Designing a minibinder against a Devosia TIGR02301 family protein

The site on this TIGR02301 family protein from Devosia posed a problem of mixed chemistry. Its helices presented leucines, methionines and a tryptophan, interspersed with glutamines and charged residues, so a binder had to cover greasy surface without stranding polar groups away from water. All structures and outcomes here were computed, not measured, and real binding may differ.

Target sequence: MRAFLRPIAGLALALLAAGPTLAIDPPYQRQMERLAEVMGSLYYLQPLCKTGSEDWRAQMAELISLDEPDEDRRQRLAGAFNTGYTGFSRLHRHCTPASREALGRLLFEAQQLARAIHTRFAE

Starting binder, 66 residues: MSEKAEKALELLEISAELFEVHERLAENGDGDEAEELEERREYLEEKFEEIAEETGTDYEDEFDFQ

The binder laid its first helix along the site, while its C-terminal tail reached a neighbouring surface. Each variant was made from the running best, initially this starting design, and mutations were carried forward only if predicted binding improved.

1. F63L changed a tail phenylalanine that rested against target R57, M60, A61, I64, A78 and F81. Introducing it gave no shift in predicted binding. The leucine kept target A61 and I64 and reached R74, while binder F65 picked up target A78. The broader reach of the ring was apparently dispensable.

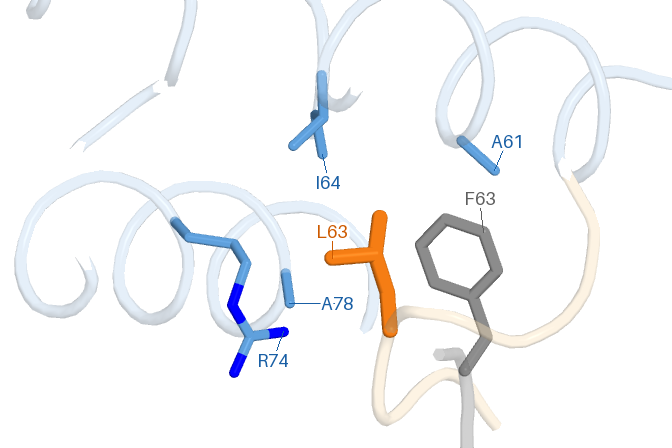
F63L with the old binder laid onto the new pose, showing the old side chain in gray, the new one in orange and target A61, I64, R74 and A78 in blue. Dashes in these pictures mark polar contacts in a single prediction; the description keeps to bonds found in a majority of the models.

2. S15T added a methyl group to a first-helix serine that touched target W56 and hydrogen-bonded to Q59. With it in place, predicted binding was weaker than for the running best. Threonine kept both interactions and added target E54, but binder D64 lost its backbone hydrogen bond to target N82. A beta-branched residue may have sat less comfortably in this helix.

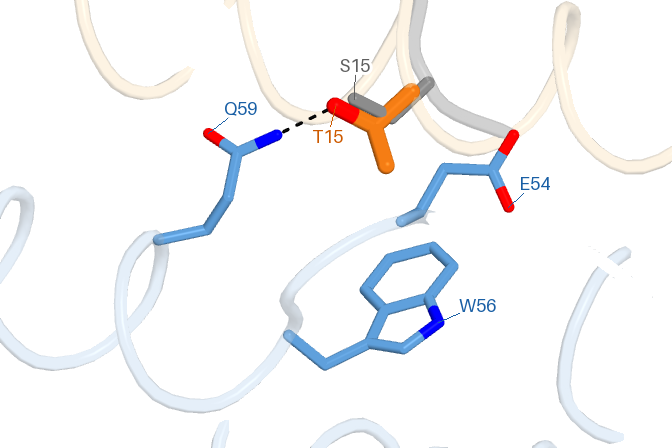
S15T beside target E54, W56 and Q59.

3. D58N+Q66H altered two tail residues: D58 had no lasting contact with the target, and Q66 only grazed target Y85. The pair made modelled binding no different. N58 remained unengaged and H66 brushed target N82, so both positions probably lay too far out to matter much.

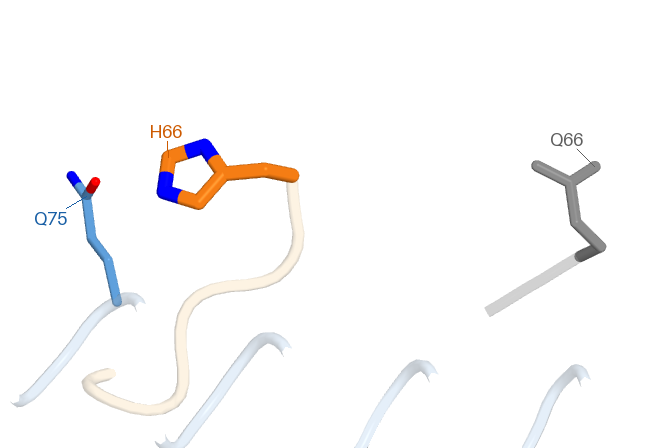
Q66H and target Q75, with the old binder laid onto the new pose.

4. E13V replaced a first-helix glutamate that lay against target A114 and R115 and formed a salt bridge with the latter. Introducing it left predicted binding where it was. Valine still touched both residues, while binder E17 took over the bridge to target R115 and binder E10 hydrogen-bonded to target H118. These neighbouring glutamates plausibly covered for the missing charge.

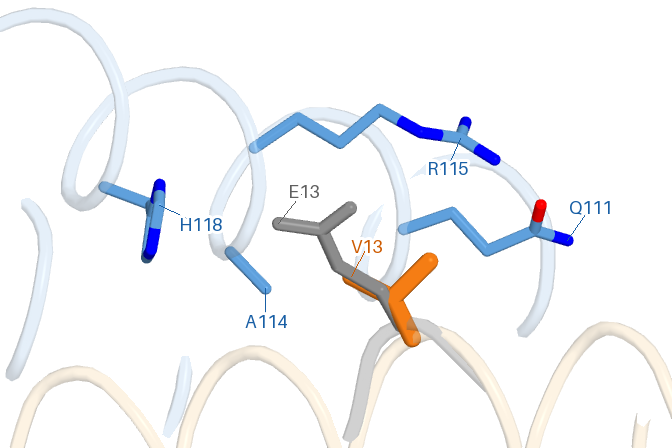
E13V among target Q111, A114, R115 and H118.

5. K4S+L18D changed two first-helix residues, K4 leaning on target L66 and L18 just reaching target E54. With both in place, expected binding was about the same as for the running best. S4 still met target L66, and D18 put a negative charge near that of target E54. The binder shifted, its M1 gaining target M32 and D67 as its A5 lost L66 and D67, so gains and losses may have cancelled.

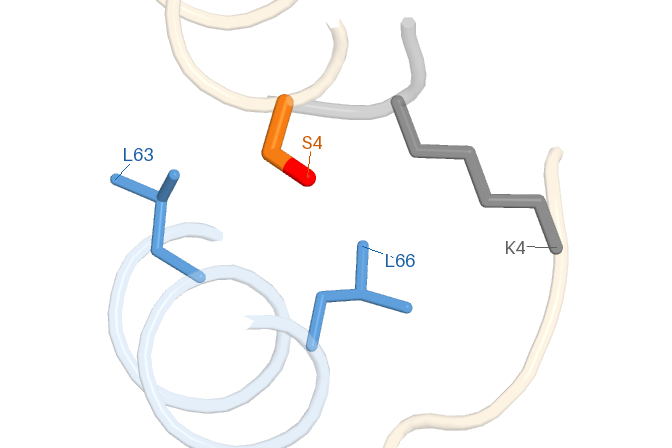
K4S near target L63 and L66, with the old binder laid onto the new pose.

6. S2T enlarged the serine just ahead of the first helix, which hydrogen-bonded to the backbone of target L66. The mutation made predicted binding stronger, and this variant became the running best. Threonine preserved the hydrogen bond and also rested against target E68. The likely benefit was extra contact without giving up the hydroxyl, in a loop where beta-branching is easier to accommodate than within a helix.

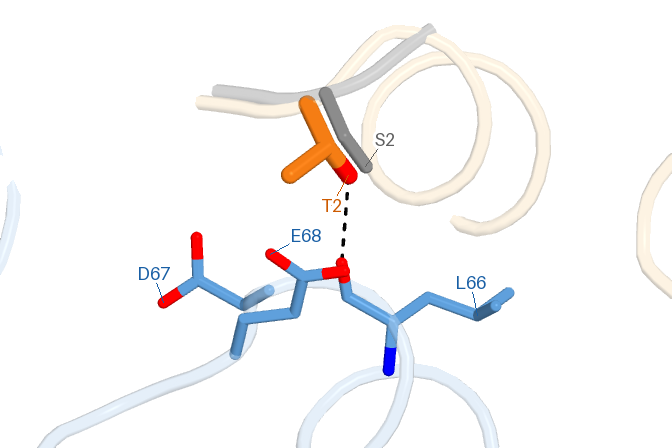
S2T alongside target L66, D67 and E68.

7. L12Q+E60D changed a first-helix leucine nestled against target M39, W56 and Q59, and a tail glutamate that skimmed target A61. Introducing the pair brought a large decline in predicted binding. Q12 retained only target M39, and D60 had no stable partner. Placing a polar amide in a largely hydrophobic spot was the likelier cause, since burying it costs hydrogen bonds to water, although neither mutation was tested alone.

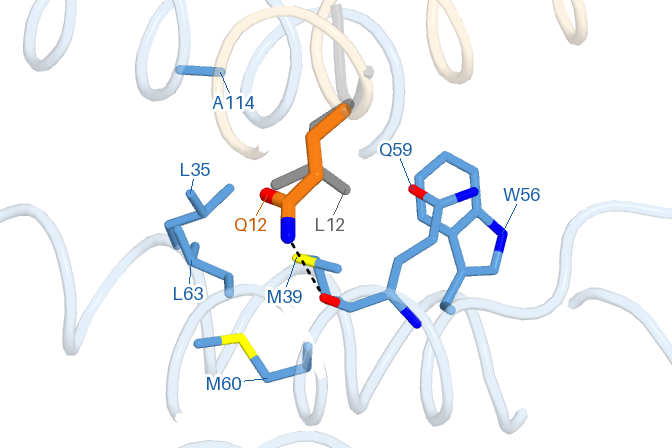
L12Q surrounded by target L35, M39, W56, Q59, M60, L63 and A114.

8. H22Y+F63M replaced a first-helix histidine in slight contact with target S53 and the tail phenylalanine that spanned target R57, M60, A61, I64, A78 and F81. With these in place, modelled binding was weaker than for the running best. Y22 found no consistent partner, M63 kept only target A61, I64 and A78, and binder D61 lost its salt bridge to target R57. Either mutation could have contributed.

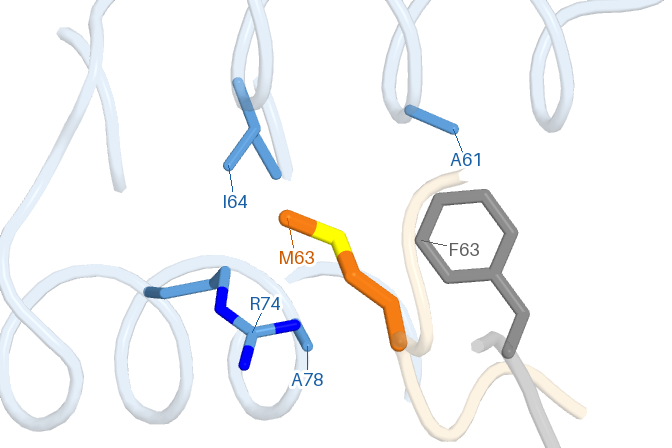
F63M with target A61, I64, R74 and A78, the old binder laid onto the new pose.

9. L11F put a ring on the flank of the first helix, where leucine had lightly touched target Q59 and E62. It made computed binding weaker. The phenylalanine settled against target Q59 and new contacts appeared farther along the helix, but binder L12 lost target W56 and binder A16 lost target Q111. Bulk at the edge may have disturbed the more central packing.

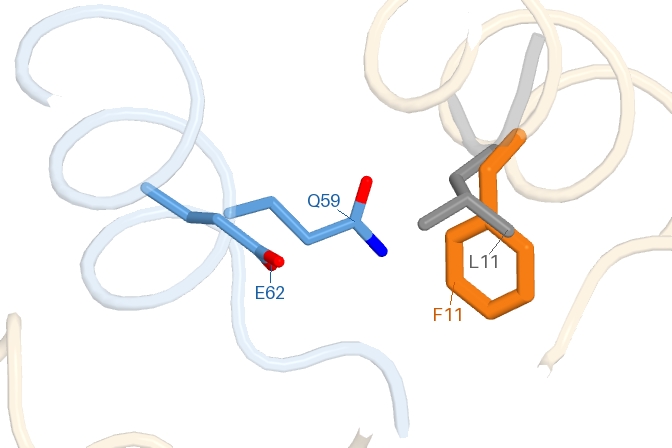
L11F next to target Q59 and E62.

10. H22F exchanged the histidine that grazed target S53 for a nonpolar ring. Introducing it produced a decline in predicted binding. F22 made no lasting contact, and binder E13 and Y59 parted from target A114 and L66, respectively. Together with the variant containing H22Y, this suggested that the smaller, polar histidine suited this loop of the target, though its slight contact explained little.

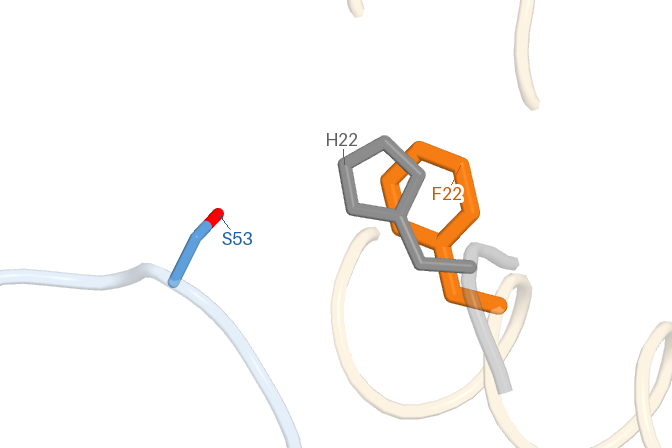
H22F near target S53.

11. F19Y+F48L altered a first-helix ring lodged among target Q46, T51, G52, E54, L103 and L107, and a second-helix ring that just reached target Q59. With both in place, predicted binding was weaker than for the running best. Y19 kept its neighbours and hydrogen-bonded to the backbone of target T51, while L48 had no settled target contact. Binder L12 and S15 both lost target W56, which may have outweighed the new bond.

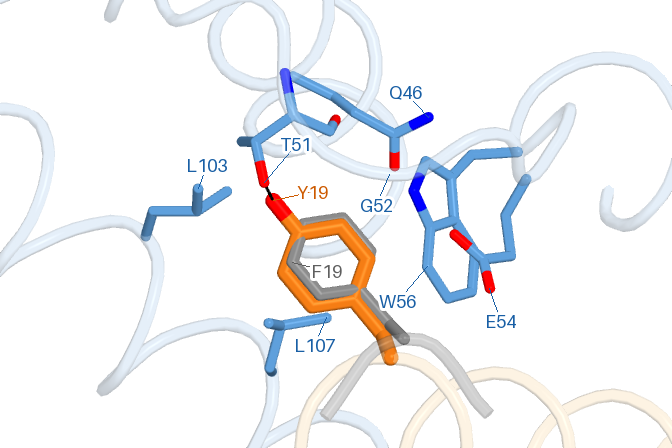
F19Y among target Q46, T51, G52, E54, W56, L103 and L107.

12. E6R+E62D reversed a first-helix charge beside target H118 and A122, and shortened the tail glutamate that paired with target R74. The combination made expected binding no different. R6 touched the same residues as before, while D62 lost the salt bridge. Neither interaction seemed decisive, perhaps because water screens charges at the rim of an interface.

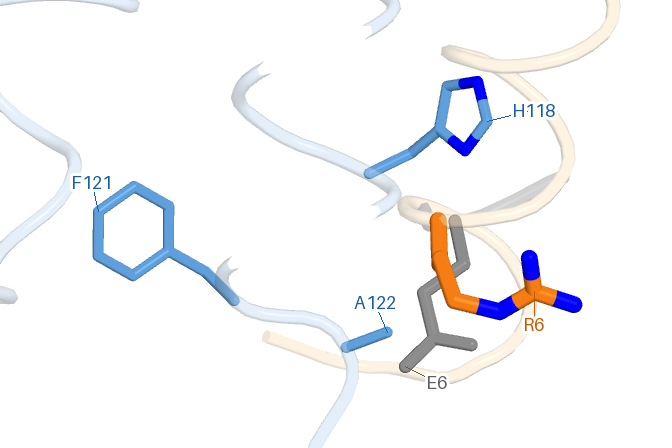
E6R beside target H118, F121 and A122.

13. E10P+F19M changed a first-helix glutamate with no regular target partner, along with the ring held among target Q46, T51, G52, E54, L103 and L107. Introducing them lowered predicted binding. The binder moved, with P10 meeting target H118 and M19 trading target L103 for W56. Proline cannot donate a helical backbone hydrogen bond, so distortion was a reasonable suspect, but its effect could not be separated from that of the methionine.

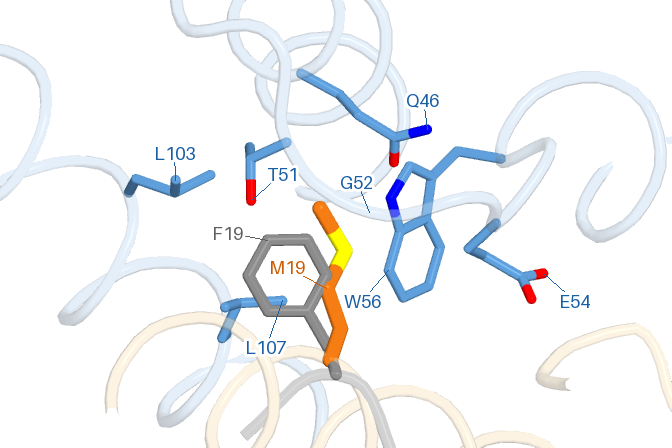
F19M with target Q46, T51, G52, E54, W56, L103 and L107.

14. F19L+D61H replaced that same ring, between the target's T51 loop and its L103 and L107, and a tail aspartate salt-bridged to target R57. With the pair in place, modelled binding was about the same as for the running best. L19 touched only target Q46 and L107, and H61 merely brushed target S53. In the shifted pose, binder E13 and E20 engaged target Q111, possibly offsetting the losses.

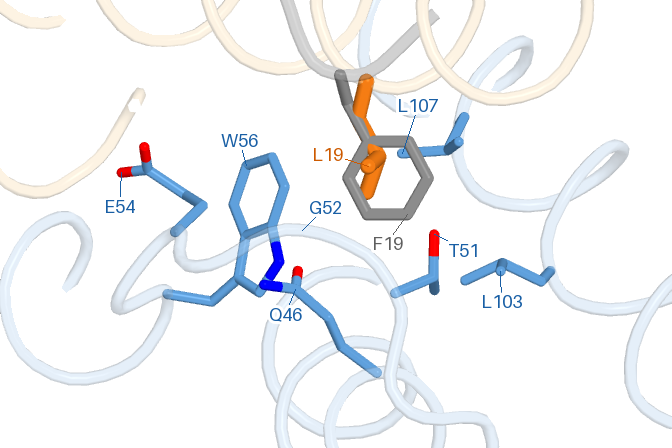
F19L shown with target Q46, T51, G52, E54, W56, L103 and L107.

15. A16F+E23L changed two first-helix residues, an alanine touching only target Q111 and a glutamate hydrogen-bonded to target T51. Together they made predicted binding stronger, and both joined S2T in the running best. F16 reached target L35, M39, W56, L107, A110, Q111 and A114, while L23 lay against target T51 without the hydrogen bond. The ring probably filled a hydrophobic hollow that alanine had left open, although no variant isolated either mutation's share.

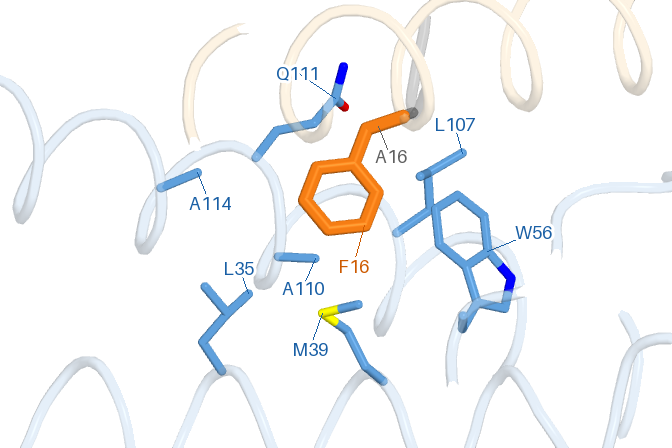
A16F among target L35, M39, W56, L107, A110, Q111 and A114.

16. F19Y, this time alone, added a hydroxyl to a ring that now contacted target W56 as well as Q46, T51, G52, E54, L103 and L107. Introducing it gave no shift in computed binding. Tyrosine hydrogen-bonded to target T51 but let go of G52 and E54, apparently an even trade. The earlier result with F19Y+F48L may therefore have reflected F48L or the different background.

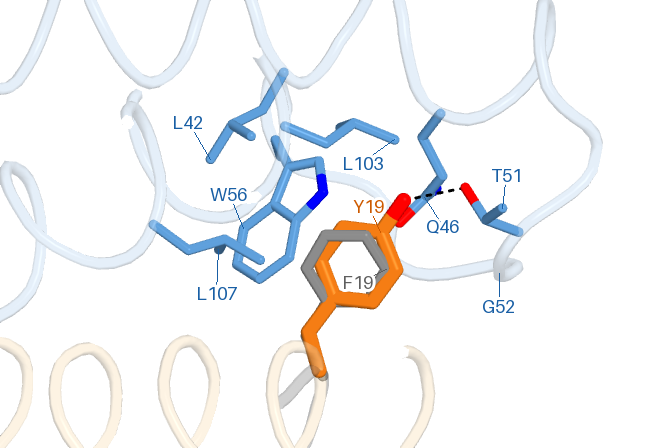
F19Y beside target L42, Q46, T51, G52, W56, L103 and L107.

17. A5R put a long, charged side chain early in the first helix, where alanine sat against target L66 and D67. With it in place, predicted binding was weaker than for the running best. Arginine formed a salt bridge with target D67, hydrogen-bonded to Y28 and touched L66 and F121. However, binder M1 lost target Y28, and binder T2 lost both L66 and E68. The new bonds seemingly came at the price of displacing the binder's N-terminus.

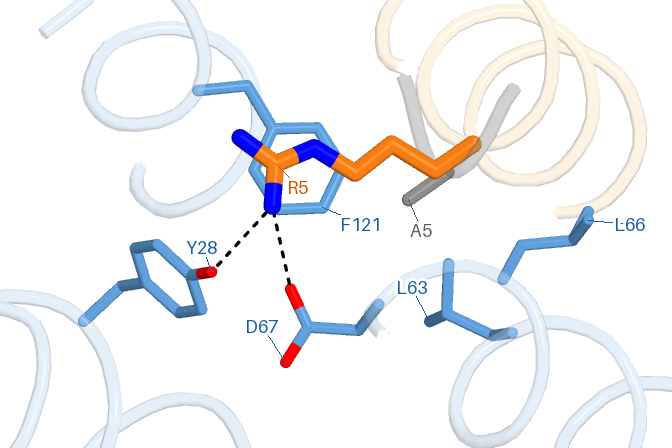
A5R with target Y28, L63, L66, D67 and F121.

18. L9Y enlarged a first-helix leucine seated among target L63, A114, I117 and H118. It made modelled binding weaker. Tyrosine had the same neighbours, but binder M1 again lost target Y28, and binder T2 lost its hold on target L66 and E68. The larger, more polar side chain may have levered this end of the helix out of position.

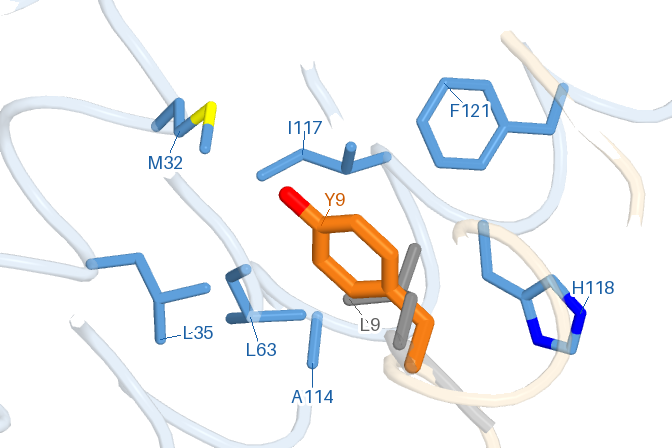
L9Y amid target M32, L35, L63, A114, I117, H118 and F121.

19. E6K+D64K reversed two charges, one at a first-helix glutamate that now only grazed target F121 and one at a tail aspartate with no persistent contact. Introducing them left predicted binding essentially unchanged. K6 touched target A122 and hydrogen-bonded to its backbone, while K64 stayed free. As with the earlier arginine, binder position 6 appeared to tolerate a positive charge.

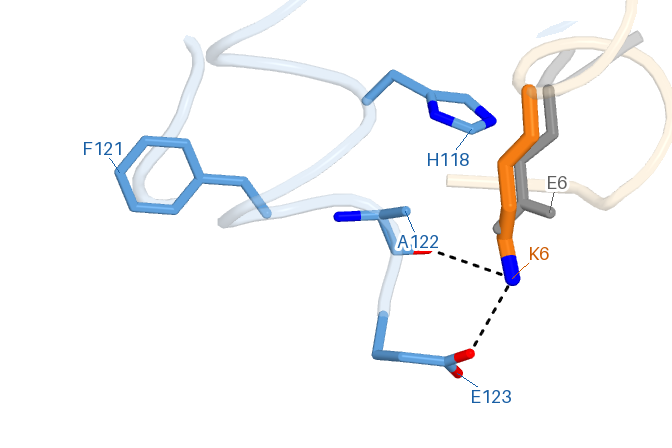
E6K near target H118, F121, A122 and E123.

The best design overall was variant 15, which carried S2T+A16F+E23L. It was predicted to bind better than the starting design, and its interface was modelled with confidence.

Final sequence: MTEKAEKALELLEISFELFEVHLRLAENGDGDEAEELEERREYLEEKFEEIAEETGTDYEDEFDFQ

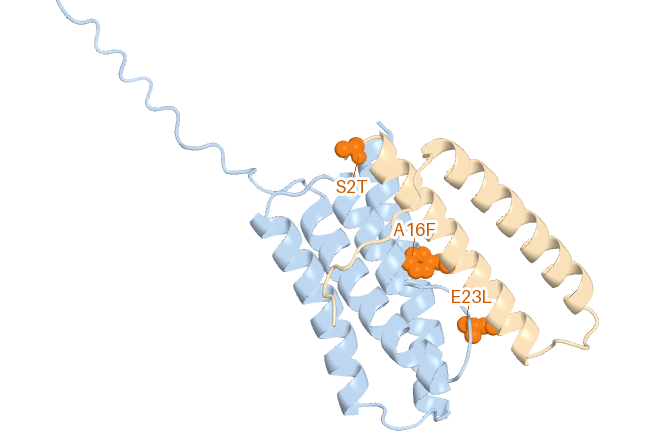
The whole final complex, with the target in pale blue, the binder in pale orange and the side chains that differ from the start as orange spheres.

Against this target, the predictions favored a helix with a closely fitted hydrophobic face. Binder L9 lay against target L63 and I117, binder L12 against target M39 and W56, and binder F16 among target L35, M39, W56 and L107, with its companion L23 beside target T51. Binder position 19 also made broad contact but allowed more latitude: phenylalanine and tyrosine both served, as did leucine in a paired variant.

Near the ends of that face, the predictions favored threonine at binder position 2, bonded to the backbone of target L66, and a small alanine at position 5. They also preferred serine at 15, bonded to target Q59, and histidine at 22, which in the final complex hydrogen-bonded to target T51 and the backbone of G52. Charge at binder positions 6 and 13 seemed to matter little, and several tail mutations were tolerated. In the final tail, only binder Y59 and F65 remained steadily engaged, with target E62 and A61 respectively.

The predictions argued against extra bulk at binder positions 5, 9 and 11, beta-branching at 15 and larger rings at 22. On the weaker evidence of paired mutations, they also disfavored a polar residue at 12 and a proline within the first helix. Overall, they favored filling open hydrophobic space while preserving the existing fit, since a new hydrogen bond or salt bridge often brought no gain when contacts elsewhere were lost.